The target is RNA 2',3'-cyclic phosphodiesterase from Deinococcus: MRLFYAIMVPQEIQEQLAPIQKHLRGNWRPVKPDQMHITLAFMPQYPEGKSKPLLELGDRISKARDSFDIRLRGTGYFPNEGSPRVWFVKTEAPELQEISEALTSQIDYPFEDKAFKAHITLARKKGPAPRVPPQVFDLSWKASSFVLVQSNLKLSGPTYKILKTFKFRDFGQ

The starting design is a 74-residue minibinder: MRKFDFEDQRDVDEVLALFYNLKRRNPGLSFEEAKDIISDYLLRRGRILRSQYEEHARIILALIKLAYDYNFDF

Co-folded model of the target and the binder:
């Protein structure tokens, strides 16, 4: 199974990010606004029929943590500015790395040995394309949950199925 | 022995898993080389027919290119 944990971008923020995707030129492939997310952990090859521990882990992590603010300021490129292959929004919240590390340290899965860089992908380069002009924005929301998602990759692109939503604590819980 | 079906998500996921593991072990491996390795593997296991080899290889190439794009930025 292709599985990932993520914080989904709320509709209000999707509606504010979608207009900046109109600056894409050339062979940039935009991410659909309703597919925008912050990946916390990715398991492209998770064993079939063994997802129950992932559901239990998500519940334990969410019940131990409060809702938190995520701030969006600025864009970047992966792998770097000189090789712009992915265009993304920078995400500012220390909790994102903390949750990612809590997930990846407790799952029996051979995660890639690379630094976690929280981000929202806006577009992927399919062929020759110019850089996107500088974008200025300052957006925020309160992250109240994260999800476990199954990705089914087809020639037409991914489809996402939310397997479970894990709610963070709120006041009075 | 079940024939490869690109409409069956389990078979697509097998190809994506083979590509993921090949690329991790061989970061410099080209898409054409990975396509040939995966296609030959499926042929040897009787999962594809030799008469359908080129058609299936073309589909495998499209799938692994797509997977690379989506795996890169996770």
């Amino acid at each position: 199974m292709r599985l990932f944990y993520a914080i989904m971008v709320p509709q209000e923020i999707q509606e504010q990010l979608a207009p900046i995707q109109k600056h894409l030129r050339g062979n940039w492939r935009p991410v659909k606004p309703d597919q925008m997310h912050i990946t916390l952990a990715f398991m492209p090859q998770y064993p079939e029929g063994k997802s129950k521990p992932l559901l239990e882990l998500g519940d334990r992590i969410s019940k131990a943590r409060d809702s938190f603010d995520i701030r969006l300021r600025g864009t970047g490129y992966f792998p770097n500015e000189g090789s712009p292959r992915v265009w993304f929004v920078k995400t500012e919240a220390p909790e994102l790395q903390e949750i990612s590390e809590a997930l990846t340290s407790q799952i029996d899965y051979p995660f890639e040995d690379k630094a976690f860089k929280a981000h929202i992908t806006l577009a992927r380069k399919k062929g020759p394309a110019p850089r996107v002009p500088p974008q200025v924005f300052d957006l925020s929301w309160k992250a109240s949950s994260f999800v476990l998602v199954q990705s089914n990759l087809k020639l037409s692109g991914p489809t996402y199925k939310i397997l479970k939503t894990f709610k963070f604590r709120d006041f009075g819980q | 022995m079940r024939k490869f079906d690109f409409e069956d998500q389990r078979d697509v996921d097998e190809v994506l898993a083979l590509f993921y593991n090949l690329k991790r072990r061989n970061p410099g491996l080209s898409f054409e080389e990975a396509k040939d390795i995966i296609s030959d593997y499926l042929l040897r296991r009787g999962r594809i027919l030799r008469s359908q080899y080129e058609e299936h290889a073309r589909i495998i190439l499209a799938l692994i290119k797509l997977a690379y794009d989506y795996n890169f930025d996770f």

The target's site mixes positive charges (Arg2, Arg85, Arg124) with nonpolar patches (Phe4, Phe42, Phe78, Leu153, Leu155). The binder meets it with helix 1, helix 3 and a tail, residues 72–74. All structures and outcomes here are computed, with no experiment behind them.

Each variant makes substitutions in the template, the best binder so far. Contact partners are always target residues.

## Variant 1

Asn21 in helix 1 hydrogen-bonds to Gln45, and Ile59 in helix 3 grazes Leu155. Tyr70's contacts include Arg29, and Phe72's include Phe78. What happens with arginine in place of Asn21, threonine in place of Ile59, phenylalanine in place of Tyr70 and leucine in place of Phe72?

Result: A predicted loss. The contacts from these positions to Gln45, Arg29 and Phe78 disappear, and any could matter.

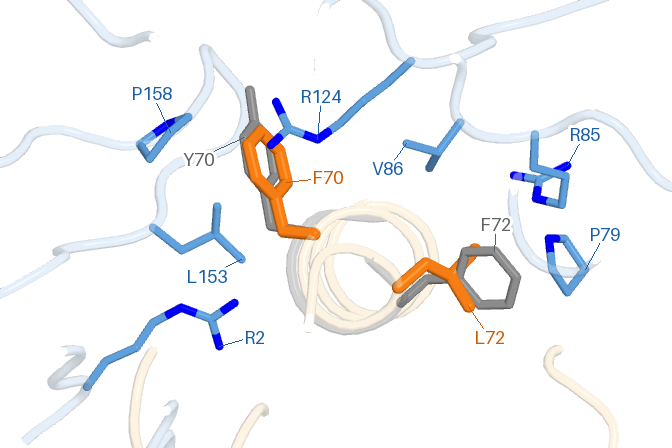
Phenylalanine at 70 and leucine at 72 near target Arg85 and Arg124, with old side chains gray, new ones orange and target residues blue. Only one of the repeated predictions is pictured each time, with dashes for its possible hydrogen bonds; only those that persist from model to model count as bonds in the text.

## Variant 2

Gln9 in helix 1 hydrogen-bonds to Leu153's backbone, and Tyr68 in helix 3 rests against Arg85. How do glutamate in place of Gln9 and tryptophan in place of Tyr68 fare?

Result: The variant scores below the template. Glu9 loses the bond, Trp68 only brushes Arg85, and binder Asn71 releases Arg2 and Phe42, suggesting wider loosening.

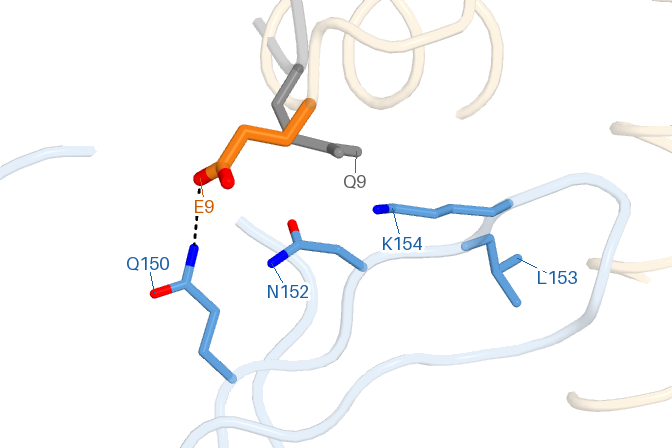
Glutamate at 9 beside target Asn152 and Leu153.

## Variant 3

In helix 3, Leu66 touches Leu153 and Leu155, while Tyr70 reaches Arg29. What about glutamate in place of Leu66 and phenylalanine in place of Tyr70?

Result: It is inferior by the score. Glu66 forms salt bridges with Arg29 and Lys126 but leaves Leu155, and Phe70 leaves Arg29. The new charge pairs may not repay the lost packing.

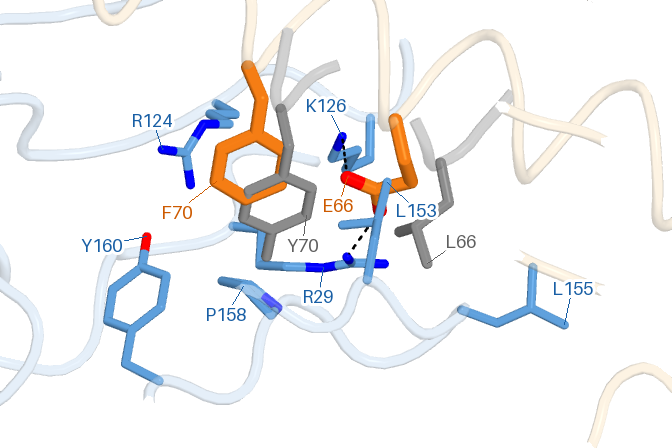
Glutamate at 66 and phenylalanine at 70 near target Arg29 and Leu153.

## Variant 4

Ala17 in helix 1 touches Gln45, while Asp73 pairs with Arg124 and lies against Phe78. What follows from glutamate in place of Ala17 and serine in place of Asp73?

Result: It is predicted to bind more weakly. Glu17 hydrogen-bonds to Gln45 and Ser73 to Arg124, but the small serine misses Phe78, a possible cost.

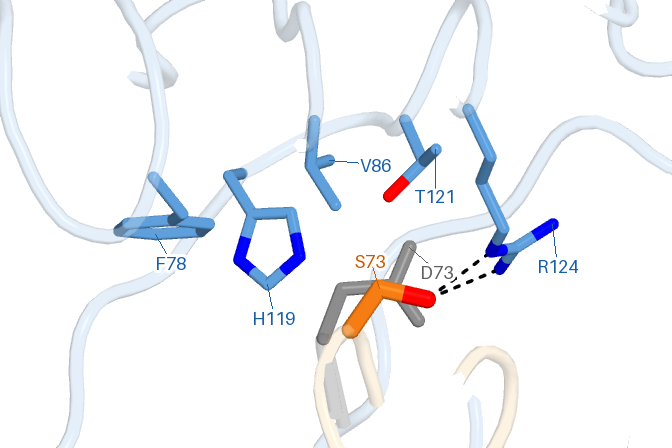
Serine at 73 among target Phe78, Thr121 and Arg124.

## Variant 5

Arg24 in helix 1 hydrogen-bonds to Pro110's backbone, Ala67 skims Leu153, and Tyr68 meets Arg85. What comes of valine in place of Arg24, tryptophan in place of Ala67 and aspartate in place of Tyr68?

Result: Roughly a tie, so the template stays. Trp67 settles against Leu153 and Asp68 pairs with Arg85, perhaps offsetting helix 1's lost contacts with Pro110 and Pro44.

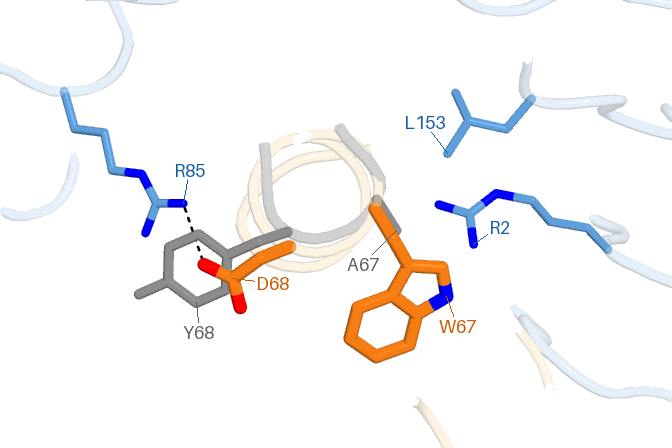
Tryptophan at 67 and aspartate at 68 near target Leu153 and Arg85.

## Variant 6

Asn71, ending helix 3, hydrogen-bonds to Arg2, and Phe72 contacts Phe78, Pro79, Arg85 and Val86. Where do aspartate in place of Asn71 and tyrosine in place of Phe72 lead?

Result: A predicted gain, and a new template. Asp71 forms a salt bridge with Arg2, while Tyr72 keeps only Arg85 and Val86. Charge pairing plausibly helps, though neither substitution is isolated.

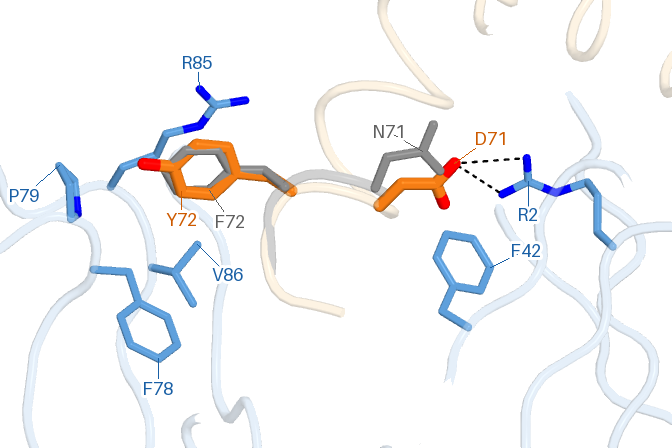
Aspartate at 71 and tyrosine at 72 near target Arg2 and Arg85.

## Variant 7

Leu16 in helix 1 now touches Arg2 and Leu153, and Arg24 bonds to Gln45. What if we put methionine in place of Leu16, asparagine in place of Arg24, threonine in place of Asp71 and phenylalanine in place of Tyr72?

Result: It scores far below the template. Met16 leaves Arg2, Asn24 disengages, Thr71 reduces the salt bridge to a hydrogen bond, and Phe72 shifts to Glu112. The tail may have lost its anchoring.

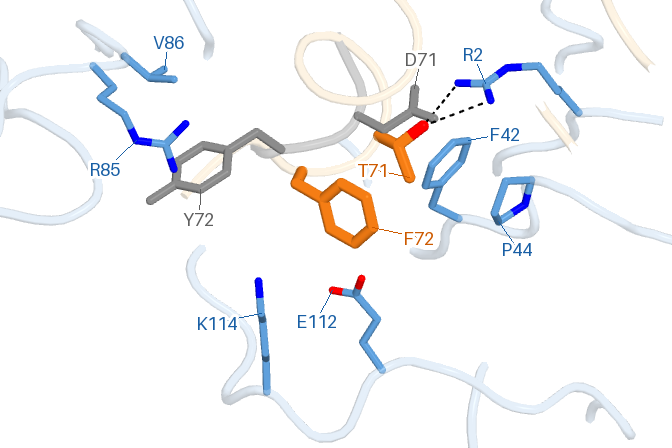
Threonine at 71 and phenylalanine at 72 with target Arg2 and Glu112.

## Variant 8

Gln9 bonds to Leu153, Ala62 in helix 3 grazes Leu155, and Tyr70 bonds to Arg29 while touching Arg124. What do proline in place of Gln9, lysine in place of Ala62 and glutamate in place of Tyr70 do?

Result: The variant is superior by the score and becomes the template. Pro9 loses the bond, Lys62 still only grazes Leu155, and Glu70 forms a salt bridge with Arg124. An acid probably suits these basic surroundings, but the credit is shared.

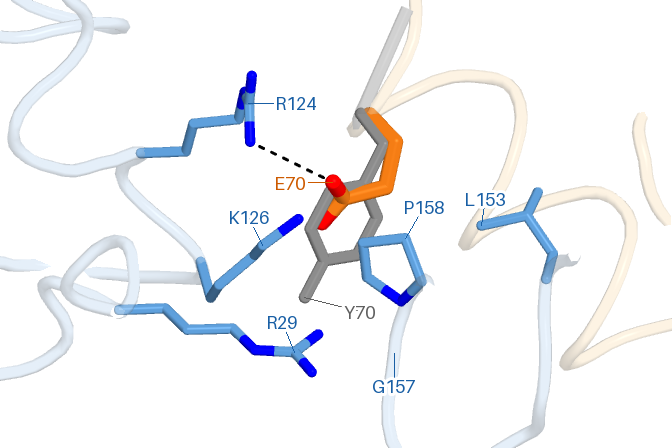
Glutamate at 70 near target Arg29, Arg124 and Pro158.

## Variant 9

Loop residues Glu7 and Leu49 make no lasting target contact, Arg24 bonds to Gln45, and Asp73 pairs with Arg124. How about aspartate in place of Glu7, glutamate in place of Arg24, proline in place of Leu49 and asparagine in place of Asp73?

Result: It is predicted to bind more tightly, and all four substitutions carry forward. Positions 7, 24 and 49 hold no steady contact. Asn73 trades the salt bridge for a hydrogen bond to Lys114, while binder Tyr72 gains Phe78 and a backbone bond to Arg124. The tail may sit better overall.

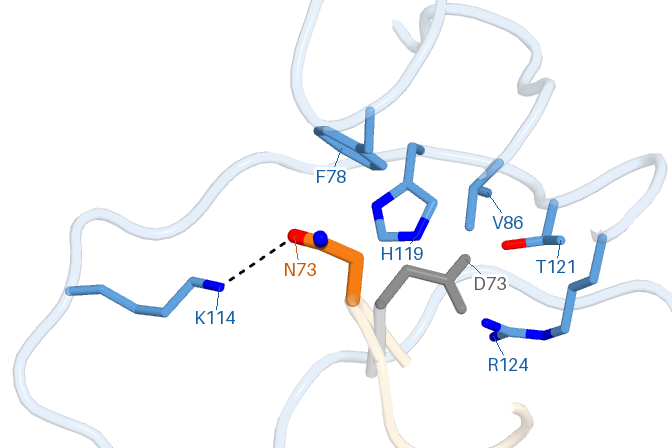
Asparagine at 73 among target Phe78, Lys114 and His119.

## Variant 10

Along helix 3, Leu63 touches Leu155, Leu66 touches Leu153, and Glu70 now contacts Leu153, Pro158 and, through a backbone bond, Arg124. What happens with tyrosine in place of Leu63, threonine in place of Leu66 and leucine in place of Glu70?

Result: A large predicted loss. Tyr63 spreads across Leu153 to Leu155, Thr66 keeps Leu153, and Leu70 loses it. These contacts do not explain so steep a drop.

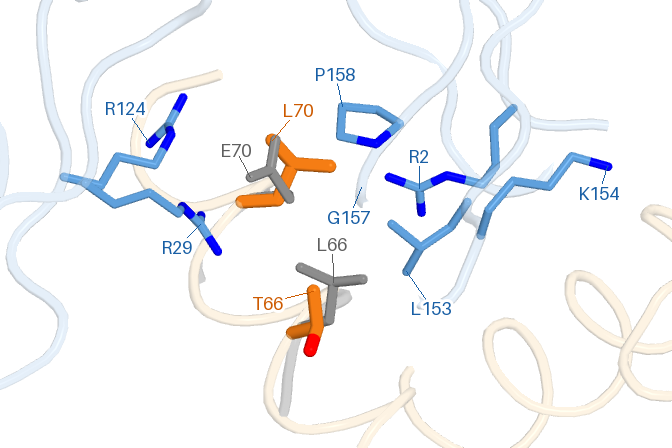
Threonine at 66 and leucine at 70 near target Arg124 and Leu153.

## Variant 11

Pro9 touches Asn152, and Phe74 nestles among Phe4, His37, Thr39 and Phe42. How do alanine in place of Pro9 and glutamate in place of Phe74 compare?

Result: The variant scores below the template. Ala9 keeps its contact. Glu74 bonds to His37 and Thr39 and pairs with Arg124, but loses Phe4. This pocket seems to prefer a nonpolar ring.

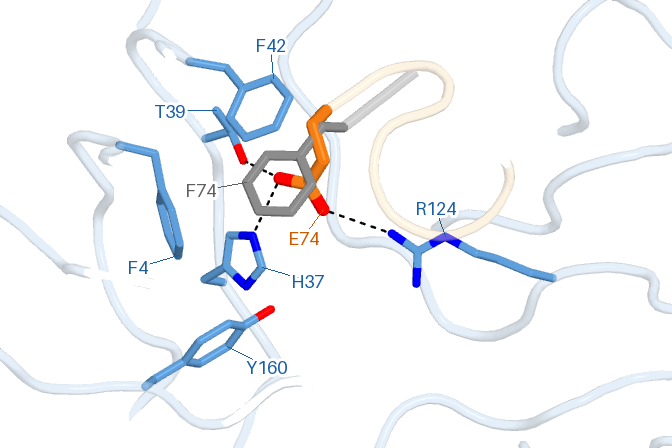
Glutamate at 74 among target Phe4, His37 and Arg124.

## Variant 12

Leu16 and Glu70 touch Leu153, Ala17 brushes Gln45, and Phe74 occupies its pocket. What about tyrosine in place of both Leu16 and Phe74, methionine in place of Ala17 and aspartate in place of Glu70?

Result: It is far inferior by the score. The binder cannot be placed reliably, so the cause stays open.

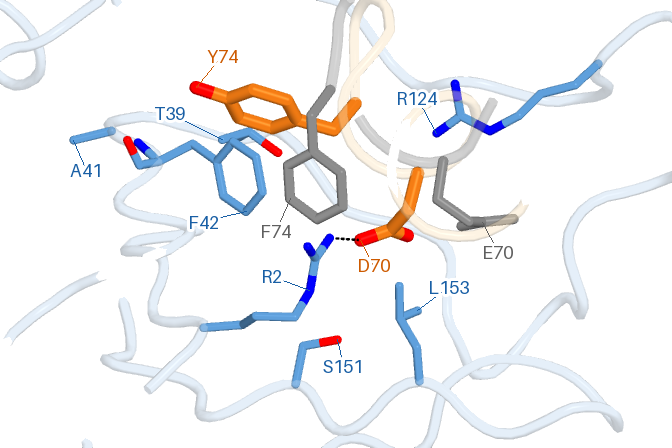
Aspartate at 70 and tyrosine at 74 with target Phe42 and Arg124.

## Variant 13

Asp13 in helix 1 lies near the like-charged Glu48, Ala67 skims Arg2 and Leu153, and Phe74 meets Phe4. What follows from leucine in place of Asp13, methionine in place of Ala67 and histidine in place of Phe74?

Result: It is predicted to bind far more weakly, with no trustworthy arrangement. Polar histidine might suit the pocket poorly, but that is conjecture.

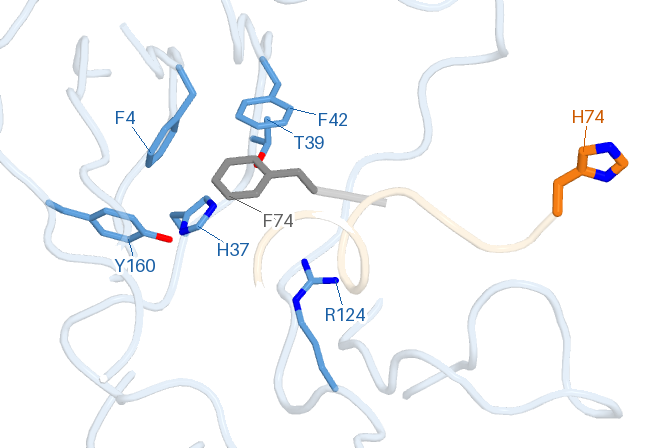
Histidine at 74, overlaid on the template's pose, with target Phe4 and Phe42.

## Variant 14

Leu63 and Leu66 cover Leu155 and Leu153, Asp69 pairs with Arg85 and Lys126, and Phe74 holds its pocket. What comes of alanine in place of Leu63, methionine in place of Leu66, glutamate in place of Asp69 and glutamine in place of Phe74?

Result: It scores far below the template. Ala63 cedes Leu155 to binder Met66, Glu69 loses Arg85, and Gln74 bonds to His37 and Arg124 but leaves Phe4. Reduced packing and charge pairing may both contribute.

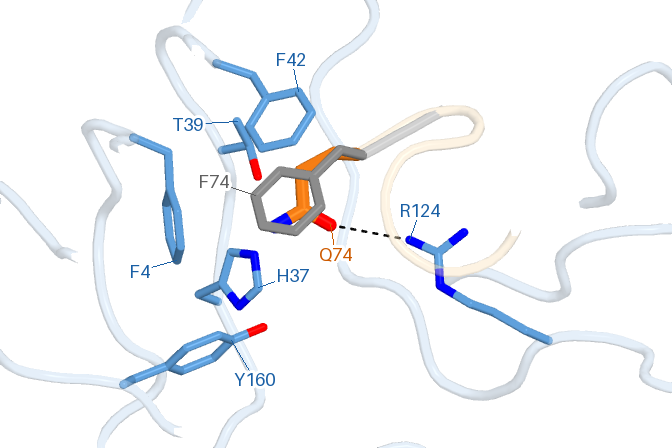
Glutamine at 74 among target Phe4, His37 and Arg124.

## Variant 15

Leu66 touches Leu153, while Asp69 and Tyr72 both engage Arg85 and Arg124. Where do glutamate in place of both Leu66 and Asp69, and phenylalanine in place of Tyr72, lead?

Result: To a large predicted loss. The complex is too uncertain for contacts to explain it.

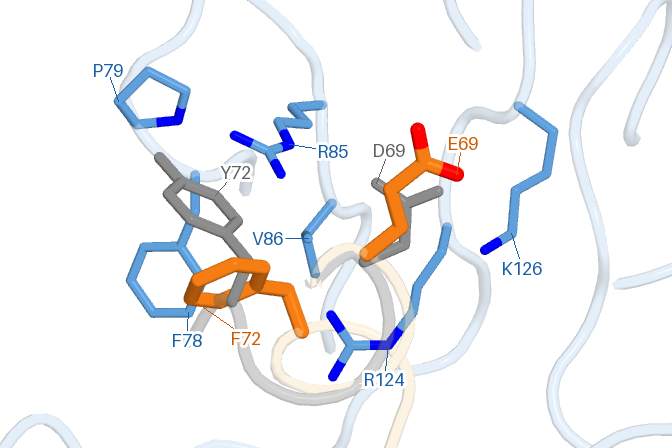
Glutamate at 69 and phenylalanine at 72, overlaid on the template's pose, with target Arg85 and Lys126.

## What the target wants

Variant 9 is the best design and scores far above the start, combining the substitutions of variants 6, 8 and 9: MRKFDFDDPRDVDEVLALFYNLKERNPGLSFEEAKDIISDYLLRRGRIPRSQYEEHARIILKLIKLAYDEDYNF

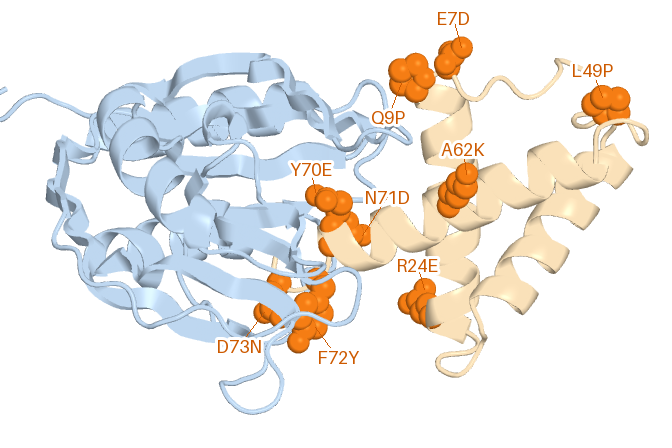
The final complex, target pale blue and binder pale orange, with side chains changed from the start as orange spheres.

The predictions favor an acidic end to helix 3: Asp69 facing target Arg85 and Lys126, Glu70 near Arg124, and Asp71 paired with Arg2. In the tail they favor aromatic Tyr72 against Phe78 and Arg85, polar Asn73 bonding to Lys114, and nonpolar Phe74 beside Phe4 and Phe42. Binder leucines 16, 63 and 66 cover target Leu153 and Leu155.

They disfavor replacing Phe74, putting polar side chains at 66, or making position 70 purely nonpolar. Because the substitutions always come in groups, each preference remains an inference.